Student: A methionine on a strand of the target, the bacterial sulphur oxidation protein SoxZ, meets a strand, a loop and a helix of this 70-residue minibinder.

The target sequence is: MKIRVPSSIKKGEEFQVRALVVHPMEIISRDKAGKMIEKNYNFVHTVSAAFNGKEIMRGEMTQSISANPTISFPMVAAEPGKLVITFEDTTGAKHSGSVDIKF

The starting binder is: GPPRQRVYEALVRAPPEGDDEDEEPRYYRVRVIYIEDPGGALSPSAPLQMLAQLVRQEREYFEARRRARQ

Computed backbone of the complex, before any changes:
Amino acid sequence: MKIRVPSSIKKGEEFQVRALVVHPMEIISRDKAGKMIEKNYNFVHTVSAAFNGKEIMRGEMTQSISANPTISFPMVAAEPGKLVITFEDTTGAKHSGSVDIKF
Amino acid sequence: GPPRQRVYEALVRAPPEGDDEDEEPRYYRVRVIYIEDPGGALSPSAPLQMLAQLVRQEREYFEARRRARQ
């Protein structure tokens, strides 16, 4: 898991958060009629962001995102703190990383 | 009061992948759930920007698959 924020962050100013999880994101297989072959596909279906222990945003992904999925979103911090990003996959595994937000 | 949640959704069209030329296109739902009062930590534009980023990734996935077939 990699999380990137700017090296210089000012209180009250918007900044971009970028996160990447190393994950295969198993591709859906289809038969000749175009129907999905039934199996337990391993893909990230949820990403969440929590700041200082409070969830601030959650995204739901589909099976059609490539391996090593990324997210990007703008954030504003009124105080310093710890940003935790968690990707959850269909096996039930949670892939978490954190970064400190400092002024 | 308790924080409110807002849900942002988009549908992304997937082209047919089988040999059947009459196959209907499929639609995938992408969703972002935003906590409206997160203690000031989230930009108001964040849920729409994250939704747009996820939609773009899905479209790029389908574009890459199309190119690999050429």

How do they fit together?

Tutor: That methionine is target Met57. A binder strand pairs with the target backbone from Ile56 to Glu60, and the binder helix lies across target Pro74, Ile71 and Ser64. All structures and outcomes here are computed, not measured. Each candidate mutates the best binder so far, called the baseline.

Student: Take Y34V with A41L. Binder Tyr34 grazes target Ile56, while Ala41 touches target Phe51 and shares a backbone hydrogen bond with Val76.

Tutor: This is expected to be a much stronger binder, and it becomes the baseline. Leu41 keeps those contacts and reaches target Glu79, Val34 sits lightly against the target, and binder Ser43 gains a backbone bond to target Pro74. Leucine may seat the loop better, though neither mutation is tested alone.

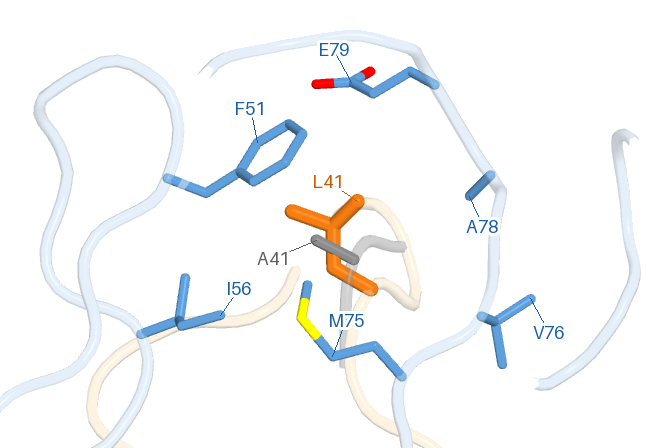
A41L near target Phe51, Val76 and Glu79, with the old side chain gray, the new one orange and target residues blue. Here and below, any dashes link polar atoms that lie close in one sampled model; the description keeps to bonds found in a majority of the models.

Student: What about I35S with E58L? Ile35 rests on target Glu55 and Arg58 and pairs with Ile56; Glu58 hydrogen-bonds to target Thr62.

Tutor: The pair is predicted to be strongly deleterious. Both new residues only skim the target, and those hydrogen bonds disappear. Serine probably offers too little packing, while leucine's side chain cannot hydrogen-bond.

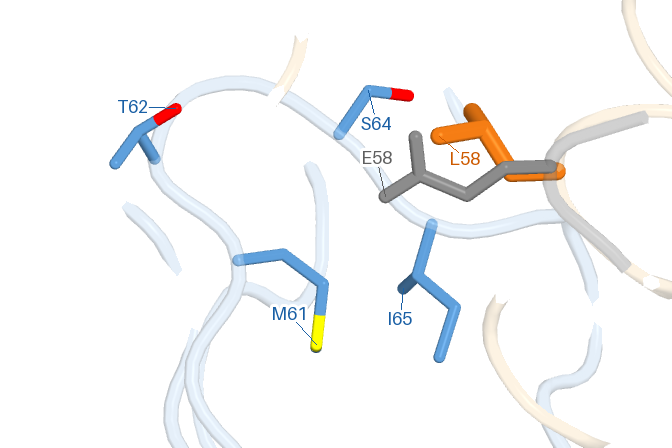
E58L beside target Thr62, Ser64 and Ile65.

Student: And V30N, E36I and G39M? The originals only brush target Glu60, Glu55 and Ala78, respectively.

Tutor: A much weaker binder is expected, with no reliable placement on the target. Such faint contacts don't explain it, though losing glycine might strain the loop.

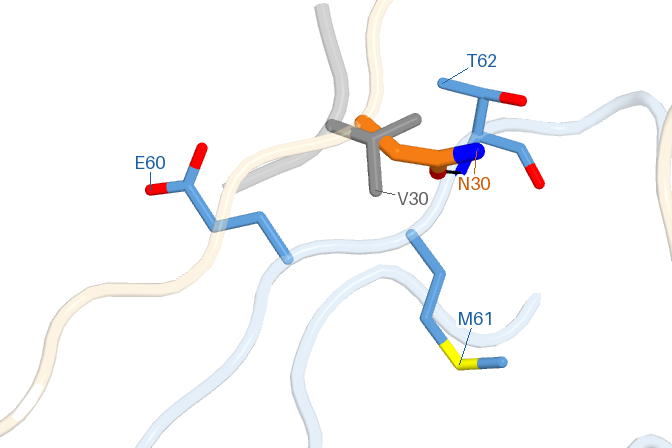
V30N near target Glu60, Met61 and Thr62.

Student: How about Y28E with L41K? Tyr28 contacts target Thr62 and Gln63, and Leu41 lies against target Phe51 and Glu79.

Tutor: These are predicted to be highly deleterious, leaving the bound arrangement uncertain. A charged lysine may suit the Phe51 ring poorly, but either mutation could be responsible.

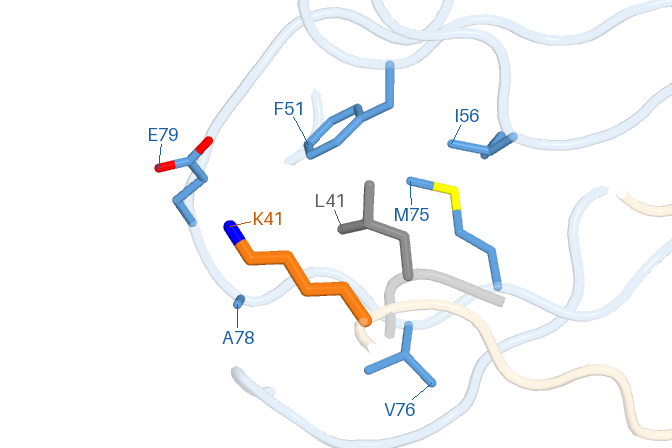
L41K beside target Phe51, Val76 and Glu79.

Student: Consider E17Q with S43V. Glu17 grazes target Arg30; Ser43 hydrogen-bonds to target Glu14 and the Pro74 backbone.

Tutor: That candidate is expected to be a far weaker binder, and it cannot be placed with confidence. Valine lacks a hydroxyl to offer Glu14, a plausible cause.

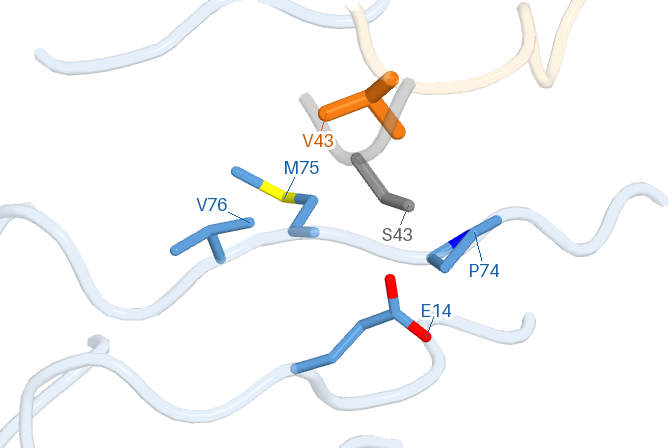
S43V laid onto the baseline pose, near target Glu14 and Pro74.

Student: What of V30R, I33Q and Q49W? Val30 skims target Glu60, Ile33 pairs with target Arg58, and Gln49 contacts target Gln16 and Pro74.

Tutor: The set is predicted to be neutral, so the baseline stays. Arg30 reaches target Thr62, Gln33 preserves the backbone pairing, and Trp49 adds target Phe73 and Ser72. However, binder Arg31 loses its salt bridge to target Glu60, and binder Met50 leaves target Ile71. Gains and losses may cancel.

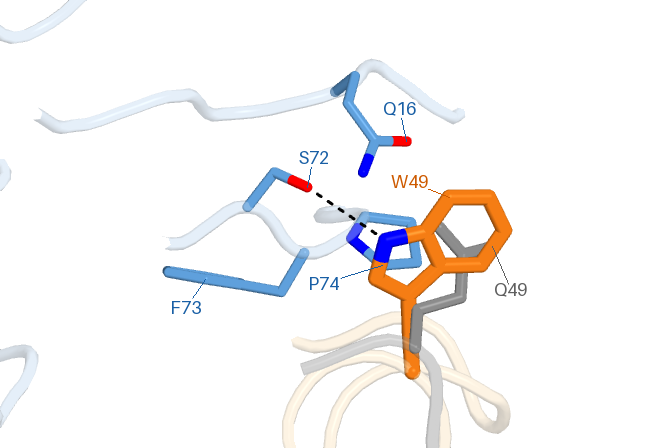
Q49W among target Gln16, Ser72, Phe73 and Pro74.

Student: And D20T with A46W? Asp20 has no lasting contact, while Ala46 sits against target Phe73 and Pro74.

Tutor: The effect is predicted to be strongly deleterious, and no trustworthy complex emerges. Tryptophan is probably too large where the helix approaches the target so closely.

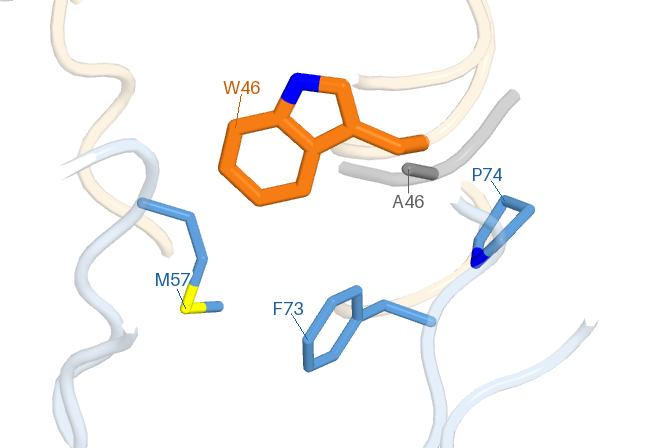
A46W near target Met57, Phe73 and Pro74.

Student: Take Q5E with E58H. Gln5 has no regular partner; Glu58 bonds to target Thr62 and touches Ser64 and Ile65.

Tutor: This is expected to be a stronger binder, and both mutations enter the baseline. His58 keeps the hydrogen bonds and adds packing with target Met61 and Thr62, while Glu5 remains unengaged. A ring that both packs and hydrogen-bonds seems to suit this partly polar loop, although its effect isn't isolated.

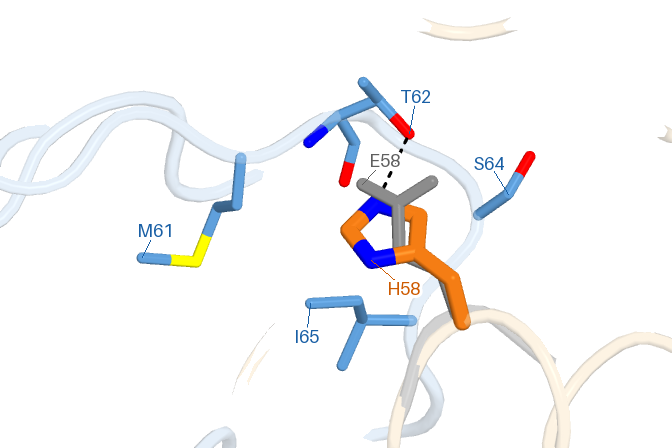
E58H among target Met61, Thr62, Ser64 and Ile65.

Student: What about R29H with R31M? Arg29 brushes target Thr62, and Arg31 holds target Glu60 through a backbone bond and a salt bridge.

Tutor: A weaker binder is expected. His29 stays peripheral, and Met31 retains the backbone bond and packing. The missing charge pair is the likely cost.

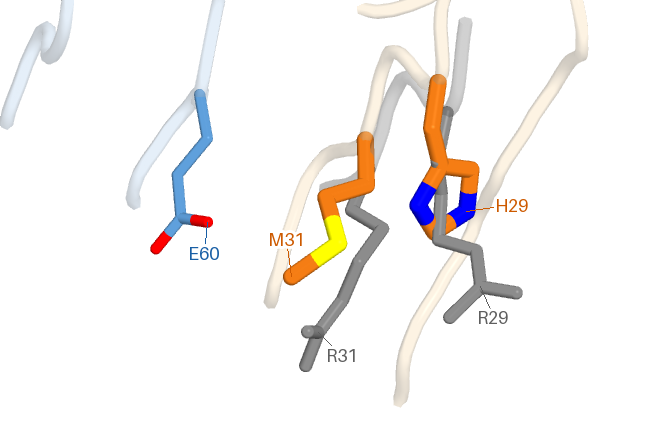
R31M and R29H with target Glu60.

Student: And S43Y with M50F? Ser43 bonds to target Glu14 and Pro74; Met50 nestles among target Met57, Ile71 and Phe73.

Tutor: Together they are predicted to be highly deleterious. Phe50 additionally reaches target Val47 and Gly59, but Tyr43 loses the serine's bonds. The added bulk may dislodge the binder loop, outweighing any extra packing.

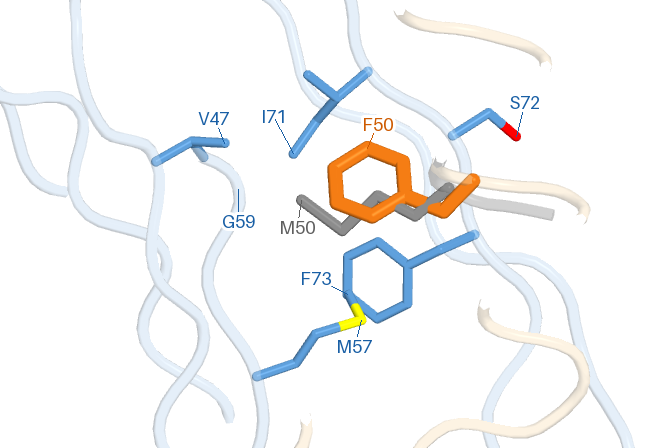
M50F among target Val47, Met57, Ile71 and Phe73.

Student: How does L41I with S43D fare? Leu41 touches target Phe51 and Glu79, and Ser43 has its bond to target Glu14.

Tutor: It is predicted to be deleterious. Ile41 keeps Phe51 but trades Glu79 for target Ile56. Asp43 loses the hydrogen bonds and puts a negative charge beside Glu14, so repulsion probably contributes.

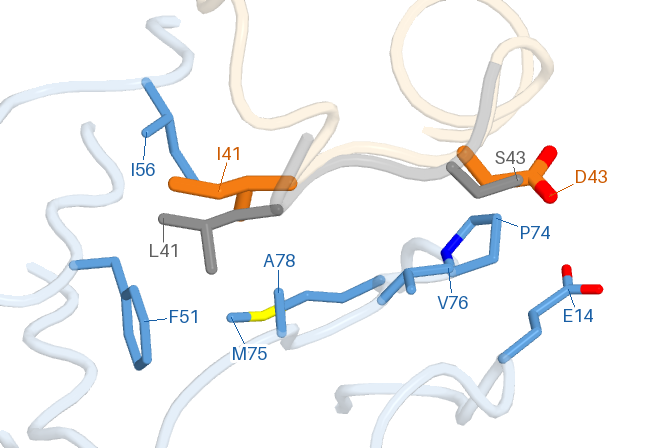
L41I and S43D near target Glu14, Phe51 and Pro74.

Student: Consider L42V with Y61F. Leu42 covers target Ile56, Met57 and Phe73; Tyr61 lies on target Ser64 and Ile65.

Tutor: The result is expected to be a much weaker binder. Phe61 keeps its partners and adds target Ile27, whereas Val42 retains only Ile56. That suggests valine is too short to span the hydrophobic patch.

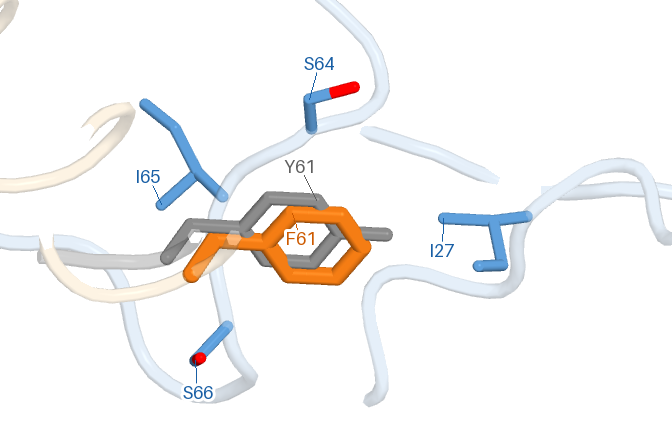
Y61F beside target Ile27, Ser64 and Ile65.

Student: What of R31E with Y61N? Arg31 forms the salt bridge with target Glu60, and Tyr61 still covers target Ser64 and Ile65.

Tutor: They are predicted to be strongly deleterious, with no dependable binding geometry. Glu31 would face a like charge, and Asn61 gives up an aromatic surface; both could matter.

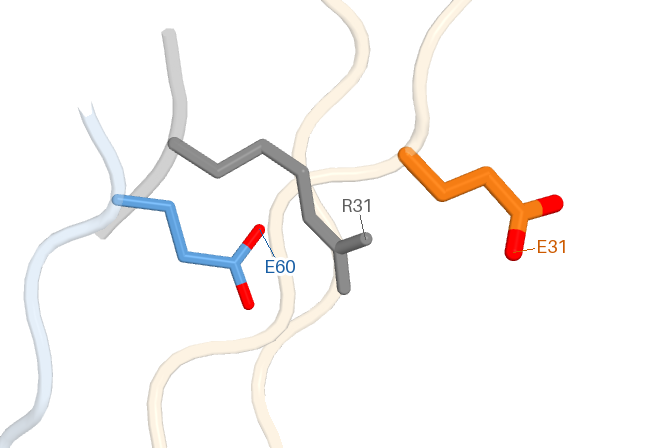
R31E laid onto the baseline pose, beside target Glu60.

Student: And E21P, Y28E and Y61F? Glu21 has no stable contact, Tyr28 rests on target Thr62 and Ser64, and Tyr61 on target Ser64 and Ile65.

Tutor: This combination is predicted to be beneficial and becomes the baseline. Glu28 hydrogen-bonds to Thr62 and Ser64, Phe61 adds target Ile27, and Pro21 stays unengaged. A carboxylate plausibly suits those hydroxyls, though credit can't be divided. Since Y28E and Y61F are tolerated here, their earlier companions, L41K and L42V, look more suspect.

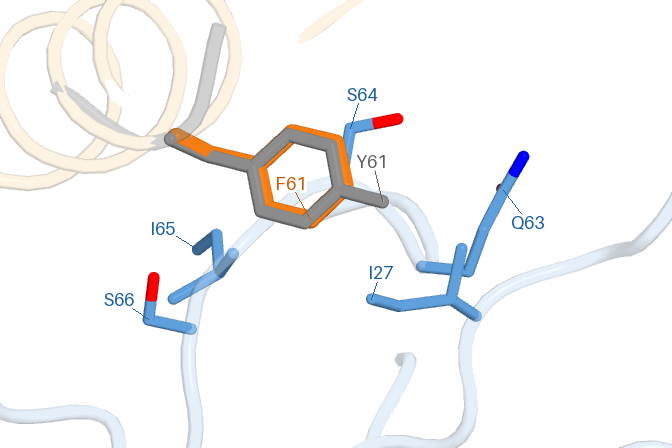
Y61F near target Ile27, Gln63, Ser64 and Ile65.

Student: Take L54S with Q57I. Leu54 touches target Met61; Gln57 meets target Ile65 and hydrogen-bonds to Thr70.

Tutor: A far weaker binder is expected, without a convincing position on the target. The helix probably loses both a hydrophobic support and a polar anchor.

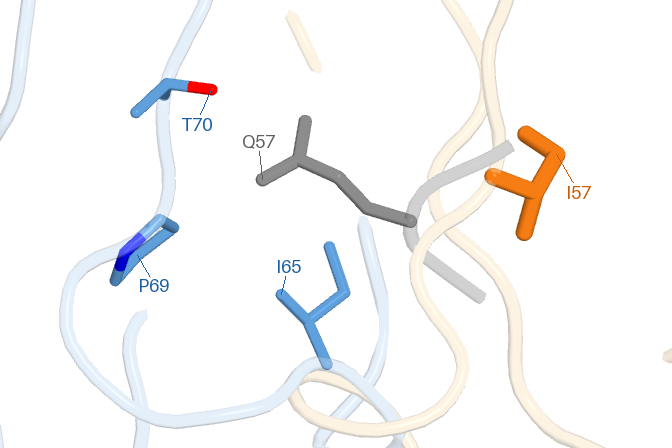
Q57I laid onto the baseline pose, near target Ile65, Pro69 and Thr70.

Student: What about D19Y with H58W? Asp19 grazes target Lys32, while His58 bonds to target Thr62 amid Met61, Ser64 and Ile65.

Tutor: The pair is predicted to be highly deleterious. Tyr19 remains marginal, and Trp58 touches target Gln63 and Ile65 without bonding to Thr62. Binder Glu28 also loses its bond to Ser64. The larger ring apparently cannot reproduce histidine's fit.

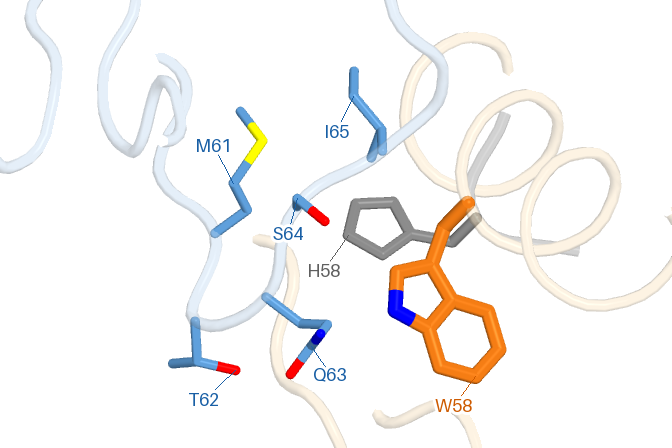
H58W among target Met61, Thr62, Gln63 and Ile65.

Student: And V30H with I35N? Val30 skims target Glu60; Ile35 lies along target Glu55 through Arg58, pairing with the Ile56 backbone.

Tutor: This is expected to be a much weaker binder. His30 gains target Met61, Thr62 and Ile65, but Asn35 swaps its packing and pairing for a bond to the Glu55 backbone. As with serine, a polar residue here may loosen the strand's end.

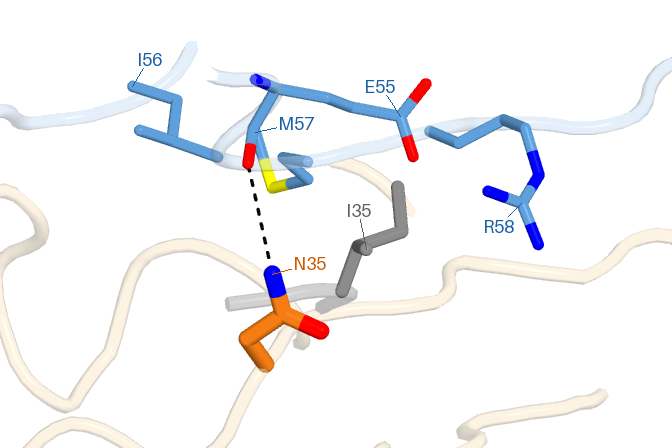
I35N along target Glu55, Ile56, Met57 and Arg58.

Student: How about R31S with Q53S? Arg31 engages target Glu60; Gln53 bonds to target Thr70 and touches Ser72.

Tutor: Those are predicted to be deleterious. Ser31 keeps only the backbone bond, and Ser53 leaves Thr70 for target Ile71 and the Ser72 backbone. This again fits a useful salt bridge at binder position 31.

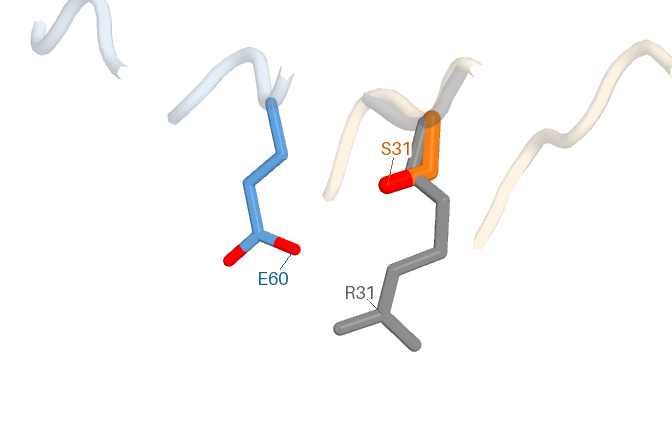
R31S beside target Glu60.

Student: Consider R29Y, G40F and A46F. Arg29 brushes target Glu60 and Thr62, Gly40 skims target Val76 and Ala78, and Ala46 sits on target Phe73 and Pro74.

Tutor: A much weaker binder is expected. Tyr29 stays peripheral, Phe40 reaches target Lys54 and Ile56, and Phe46 adds target Met57. Yet binder Val32 and Val34 lose Met57, and binder Leu41 loses target Phe51. The new rings may displace existing packing.

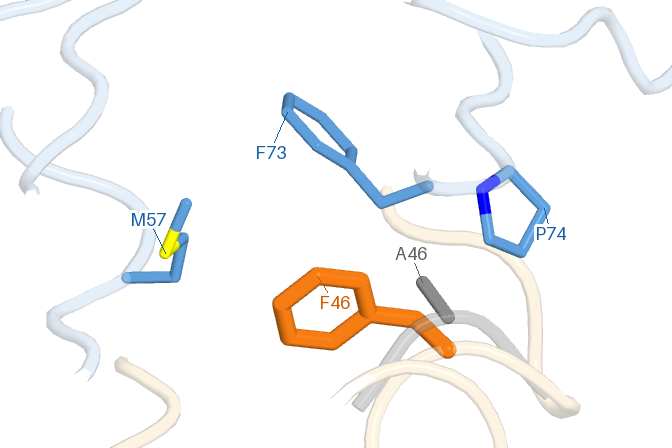
A46F near target Met57, Phe73 and Pro74.

Student: Which design comes out best?

Tutor: The one carrying Q5E, E21P, Y28E, Y34V, A41L, E58H and Y61F. It is expected to be a much stronger binder than the start, with a confidently modelled interface.

Its sequence is: GPPRERVYEALVRAPPEGDDPDEEPRYERVRVIVIEDPGGLLSPSAPLQMLAQLVRQHREFFEARRRARQ

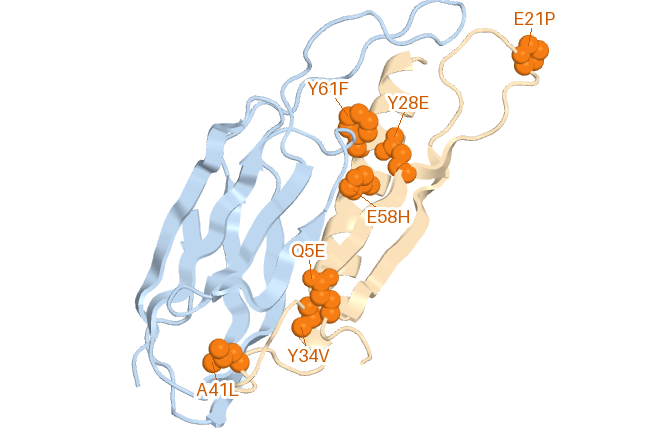
The final complex, with the target pale blue, the binder pale orange and side chains that differ from the start as orange spheres.

Student: So what does this target want?

Tutor: Because mutations come in groups, each preference is an inference. The predictions favor a binder strand paired with target Ile56, Arg58 and Glu60, with binder Arg31 supplying a positive charge. They favor hydrophobic binder residues Ile35, Leu42 and Met50 around target Met57, and binder Leu41 against target Phe51. Near target Pro74 they prefer small residues: binder Ala46, and Ser43 with its hydroxyl toward target Glu14.

Farther along, they favor hydrogen bonds from binder Gln53 and Gln57 to target Thr70, and from binder His58 and Glu28 to target Thr62, with binder Leu54 and Phe61 providing nonpolar packing. They disfavor bulk at binder positions 43 and 46, acids at 31 and 43, polar residues at 35, a shorter side chain at 42, and anything at 58 that gives up the bonds to target Thr62.